The target is the molybdopterin synthase catalytic subunit: MIDNWLREIKENPQSKSAGMILIHNGIVRETSKDGKPVKGMKLSYDAKKLNEIIHDIKTKQGIVDVRVWINEGELKVGDDIMIVLVAGRLRTDVFPALQELVGKIKNEVVNEEEIF

The starting binder is a nanobody, numbered sequentially along its chain: QVQLQESGGGLVAAGGSLRLSCAASGNGFSEYDLGWYRQAPGKERELVASIDPDGDTKYADSVKGRFTISRDNAKNTVYLAMASLKPEDTAVYYCAAIRVIVYKGPGSIYIVDAYWGQGTQVTVSS

Every structure and outcome here is computed by structure prediction, and no binding has been measured.

## Step 1: G107Q + Y110F

In the binder's CDR3 loop, G107 grazes target W69 and I70. Binder Y110 hydrogen-bonds to target Y45, lies against Y45, L50 and I54, and pairs its backbone with V68. If both mutations were made, binding would probably be severely compromised. No reliable pose emerges, so the starting design stays. The lost hydroxyl or the loss of glycine's flexibility could be responsible.

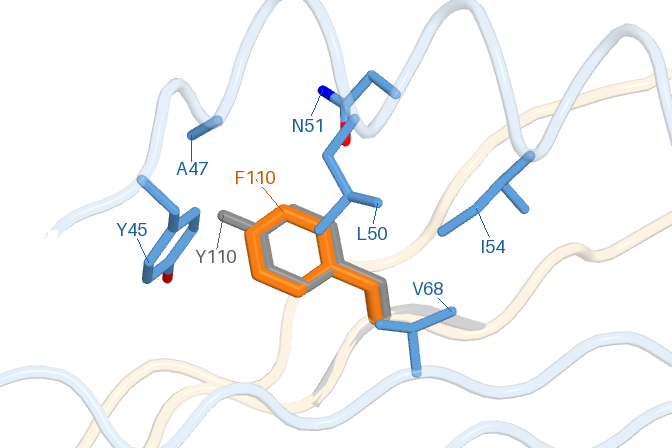
Y110F near target Y45, L50 and I54, with the old side chain gray, the new one orange and target residues blue. Throughout, dashed lines are the polar contacts of just the one model drawn; a bond that most other predictions lack is treated as absent in the text.

## Step 2: P106L + S108Y

Binder P106 makes a backbone hydrogen bond to target W69, while S108 skims target Y45 and strand residues V68 to I70. If this pair goes ahead, the best design so far is expected to remain much the better binder. The variant cannot be placed confidently. Leucine may relax a turn that proline holds, or tyrosine may crowd the strand.

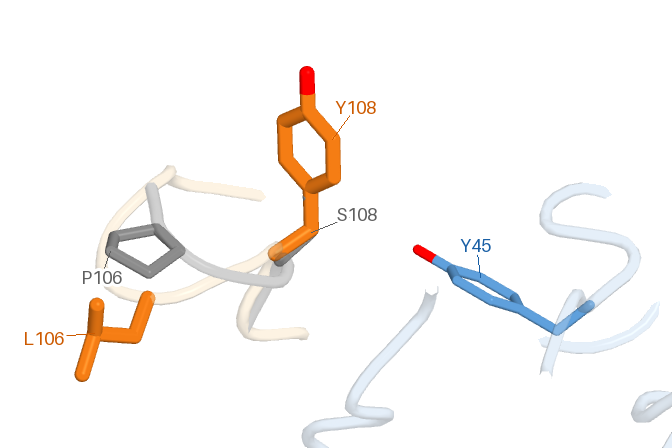
P106L + S108Y with target Y45.

## Step 3: V100L + A114L

In CDR3, V100 touches target N51 and A114 touches target K58, along one helix. Engineered into the best design so far, these mutations greatly loosen predicted binding. The pose becomes uncertain, perhaps because the helix leaves too little room for one or both leucines.

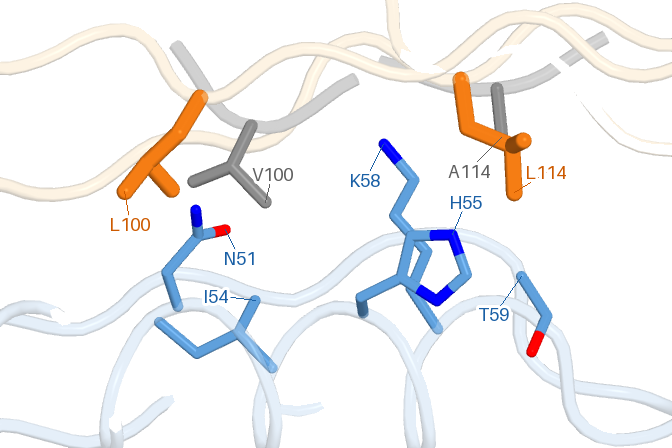
V100L + A114L along target N51, I54, H55 and K58.

## Step 4: S108A + Y115D

Binder S108 has only glancing contacts, and Y115 rests on target loop residue Q14. With both replaced, binding would probably be badly impaired. No dependable complex forms in the prediction. Losing serine's hydroxyl and exchanging a ring for a negative charge are both possible causes.

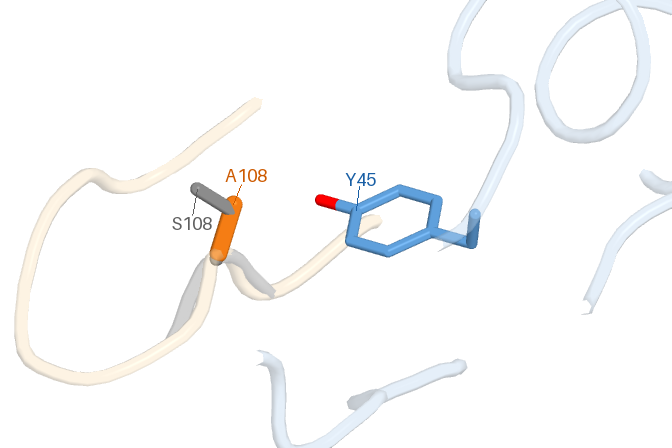
S108A beside target Y45.

## Step 5: G107L + V112W

Binder G107 sits lightly by target W69 and I70. Binder V112 nestles against the target's helical I54 and K58 while pairing its backbone with strand residue V66. The best design so far is predicted to outperform this variant by a wide margin. Its placement is unresolved. Tryptophan may be too large for the space between helix and strand, though glycine is also lost again.

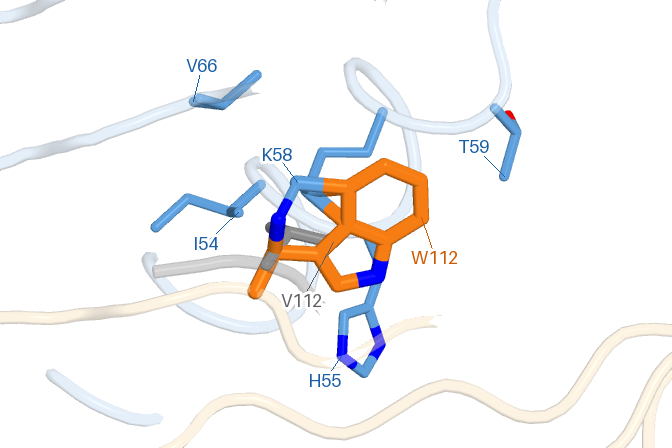
V112W among target I54, K58 and V66.

## Step 6: V112H + Y115F

Binder V112 lies between target I54, K58 and V66, and Y115 meets target Q14. Introduced together, these mutations sharply weaken modelled binding. There is no trustworthy pose. Phenylalanine keeps the ring at 115, so the larger, polar histidine seems the likelier cause.

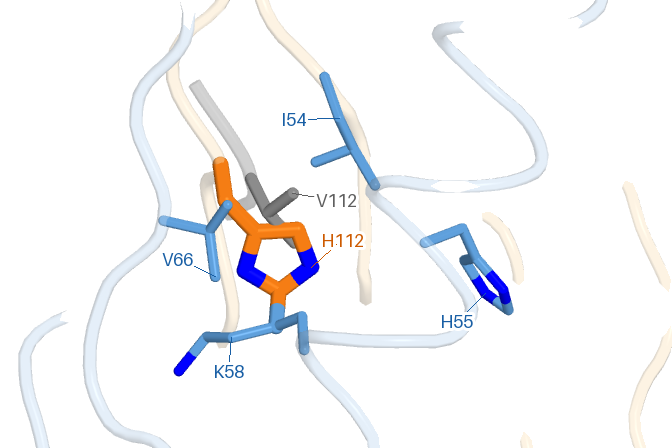
V112H near target I54, K58 and V66.

## Step 7: I98M + S108I

At the base of CDR3, I98 leans on target H55, while binder S108 borders the target's W69 strand. If these mutations were made, binding would probably suffer greatly. The prediction settles on no clear arrangement. Flexible methionine may support the loop poorly, or isoleucine may be too bulky at 108.

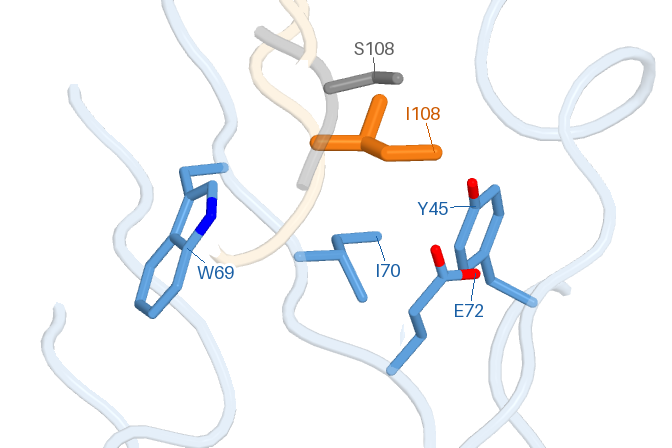
S108I beside target Y45, W69 and I70.

## Step 8: V102T + V112I

CDR3 residue V102 only brushes target N51, whereas V112 is seated against target I54 and K58. If the pair goes ahead, the best design so far is expected to remain the better binder. The variant lacks a convincing pose. Even one extra carbon may be awkward at 112, although the new hydroxyl at 102 could contribute.

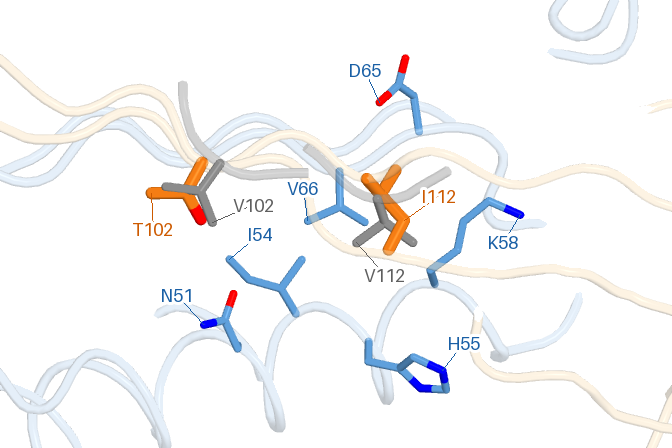
V102T + V112I near target N51, I54, K58 and V66.

## Step 9: S108T + I109V

Binder S108 makes little contact with the target's strand, and I109 touches target M1, W5 and W69. Engineered into the best design so far, these mutations tighten predicted binding, and both are carried forward. T108 forms a backbone-to-backbone hydrogen bond with target I70, and V109 keeps W5 and W69 while releasing M1. Threonine favors an extended backbone and is smaller than the isoleucine tried earlier, which may help the strands pair. Neither mutation can be credited alone.

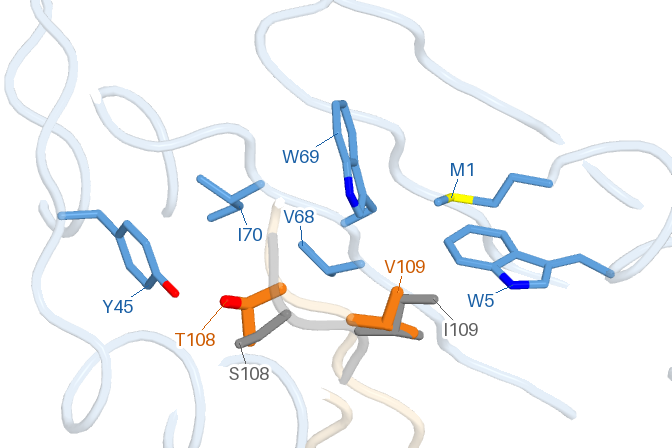
S108T + I109V beside target M1, W5, W69 and I70.

## Step 10: P106F + G107W

Binder P106 hydrogen-bonds through its backbone to target W69, and G107 passes close to target W69, I70 and N71. With aromatic residues at both positions, binding would probably be heavily compromised. No credible pose is found. As in steps 1, 2 and 5, the result suggests that this bend depends on the particular backbone shapes of proline and glycine.

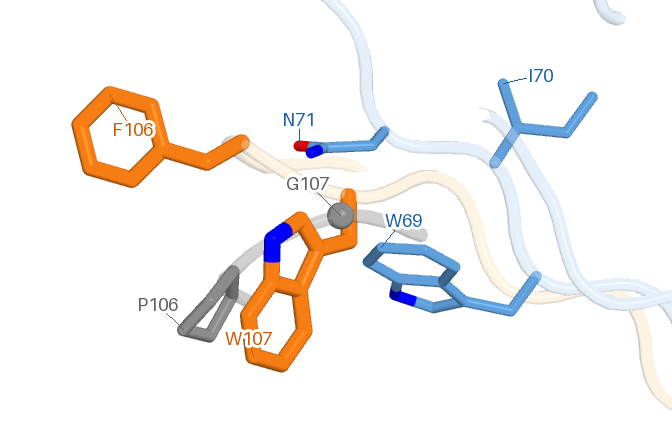
P106F + G107W laid onto the earlier design's pose, beside target W69, I70 and N71.

## Step 11: Y110W + Y115H

Binder Y110 now contacts target Y45, L50, N51 and I54, and Y115 still touches target Q14. The best design so far is predicted to bind better than this variant. W110 keeps the hydrogen bonds to target Y45 and V68 and extends its packing to A47 and V68. H115 has no lasting contact, and a hydrogen bond from binder framework Q39 to target Q61 disappears. The broader ring evidently fits, so the cost may lie elsewhere.

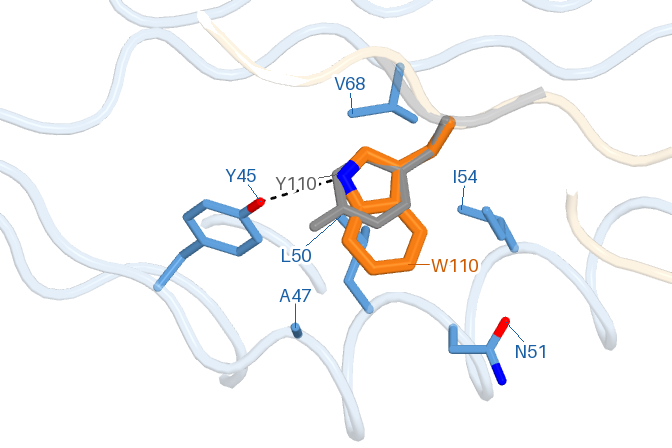
Y110W among target Y45, A47, L50, N51, I54 and V68.

## Step 12: D33N + Y110W

In CDR1, D33 touches and hydrogen-bonds to target H55, while binder Y110 occupies the patch around target L50. Together, these mutations roughly preserve predicted binding and are not kept. N33 retains the H55 contacts, so a negative charge seems unnecessary. W110 shifts its side-chain hydrogen bond to target N51, and binder T108 bonds to target Y45 instead. Tryptophan appears tolerated, and since the Q39 bond is lost here too, suspicion for step 11 leans toward Y115H.

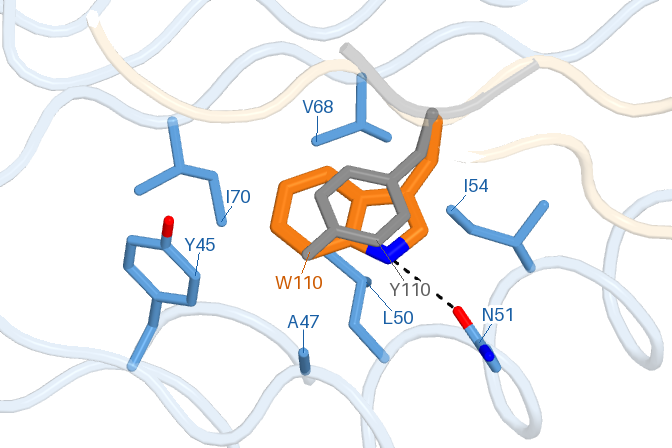
Y110W near target Y45, L50, N51 and I70.

## Step 13: I111V + V112I

Binder I111 lies along target strand residue R67, and V112 faces target I54 and K58. If both were changed, binding would probably be far weaker. The complex is no longer predicted with confidence. V112I also featured in step 8, which points to crowding at 112, though shortening I111 may add to the loss.

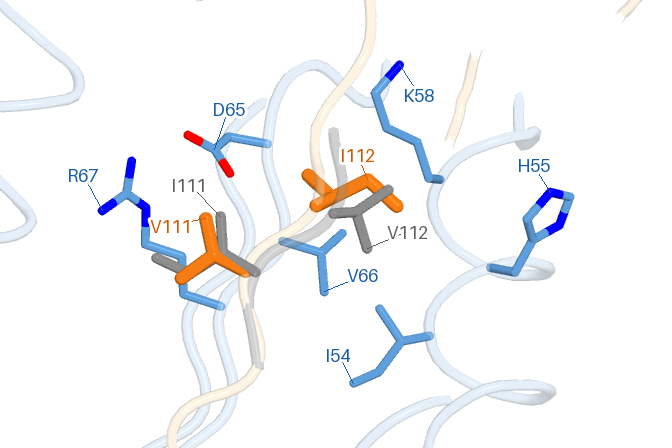
I111V + V112I beside target I54, K58, V66 and R67.

## Step 14: V112T + Y115R

Binder V112 contacts target I54 and K58 and pairs with V66, and Y115 lies on target Q14. If this pair goes ahead, the best design so far is expected to be about matched, so it stays. T112 gives up I54 but keeps K58 and the pairing, and adds a hydrogen bond to the V66 backbone. R115 merely skims Q14. Threonine has nearly the shape of valine, suggesting that size matters more than hydrophobicity at 112.

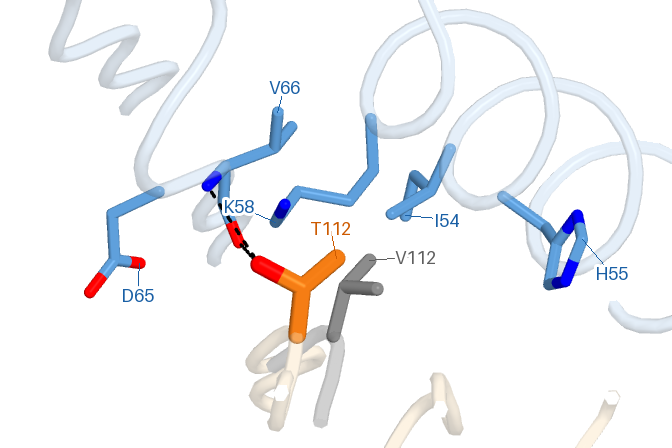
V112T near target I54, K58 and V66.

## Step 15: D33T + V109T

Binder D33 hydrogen-bonds to target H55, and V109 touches the target's W5 and W69. Engineered into the best design so far, these mutations strengthen predicted binding, and both are kept. T33 touches H55 without the hydrogen bond, and T109 keeps only W5. Binder V100 gains target I54, while V112 trades it for D65 and V66. These contacts do not readily explain the gain, though removing a charge may lower the cost of burying position 33.

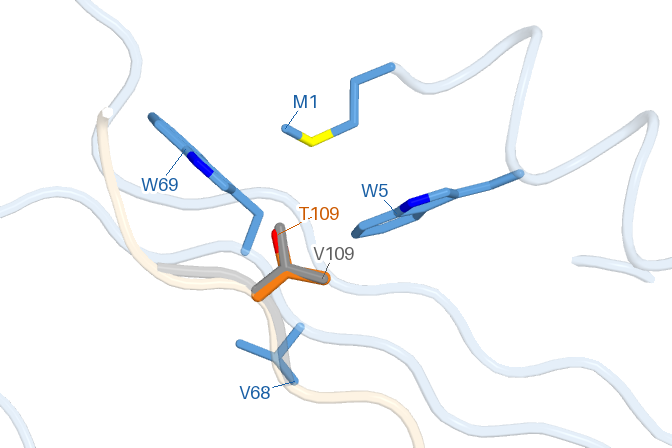
V109T beside target W5 and W69.

## Step 16: I111L + V112E

Binder I111 rests on target R67, and V112 now meets target K58, D65 and V66. With these mutations, binding would probably be drastically reduced. No well-defined pose remains. Glutamate might pair with K58, but it is long and brings a like charge near D65. Both mutations also remove the branching near the backbone that suits a strand.

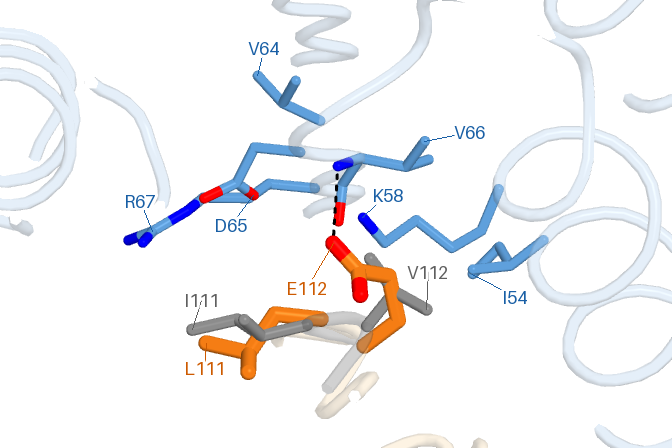
I111L + V112E near target K58, D65, V66 and R67.

## Step 17: I98V + V102A

Binder I98 touches target H55, and V102 has no persistent target contact. If both are shortened, the best design so far is predicted to be outperformed, and the pair is adopted. V98 keeps H55, and A102 stays clear of the target. Binder V112 regains target I54 but loses D65 and its backbone bond to V66. The contacts offer no clear explanation, though smaller side chains may let CDR3 settle more easily.

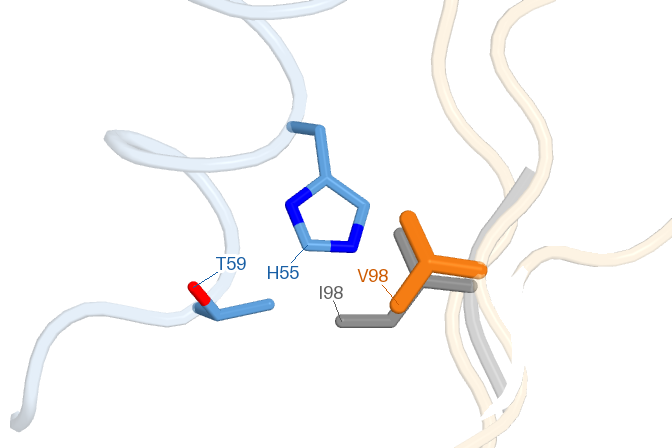
I98V beside target H55 and T59.

## What the predictions favor

The best design overall carries D33T + I98V + V102A + S108T + I109T. It has a confidently modelled interface and is predicted to bind far better than the starting nanobody: QVQLQESGGGLVAAGGSLRLSCAASGNGFSEYTLGWYRQAPGKERELVASIDPDGDTKYADSVKGRFTISRDNAKNTVYLAMASLKPEDTAVYYCAAVRVIAYKGPGTTYIVDAYWGQGTQVTVSS

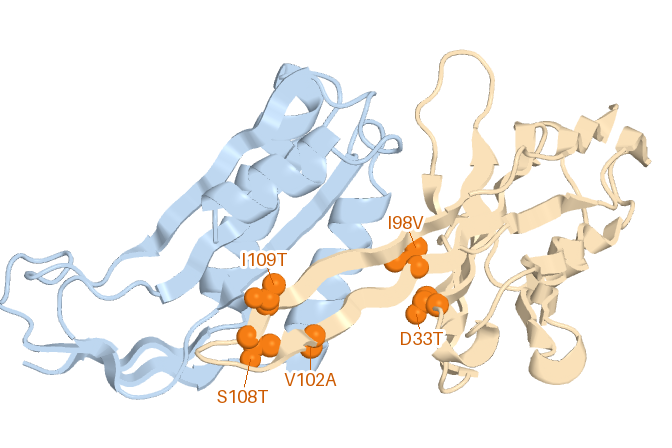
The final complex, with the target pale blue, the binder pale orange and side chains that differ from the start as orange spheres.

The predictions favor a CDR3 that runs along the target's strand, with backbone hydrogen bonds from binder P106, T108 and Y110 to target W69, I70 and V68. Position 110 suits an aromatic side chain able to hydrogen-bond, set against target Y45, L50 and I54. Threonine serves at 108 and 109, the latter touching target W5, and isoleucine at 111 covers target R67. Position 112 calls for the compact shape of valine or threonine.

Along the target's helix from N51 to K58, small side chains are favored: binder T33, V98, V100 and A114. Framework residues Y37, R45 and W116 of the binder meet target T59. Alanine suffices at binder position 102, and hydrogen bonds to target H55 and Q61 appear dispensable.

The predictions argue against replacing binder P106 or G107, enlarging 112, putting bulky residues at 108, or introducing leucine at both 100 and 114. Because every mutation was tested with a partner, these preferences remain inferences.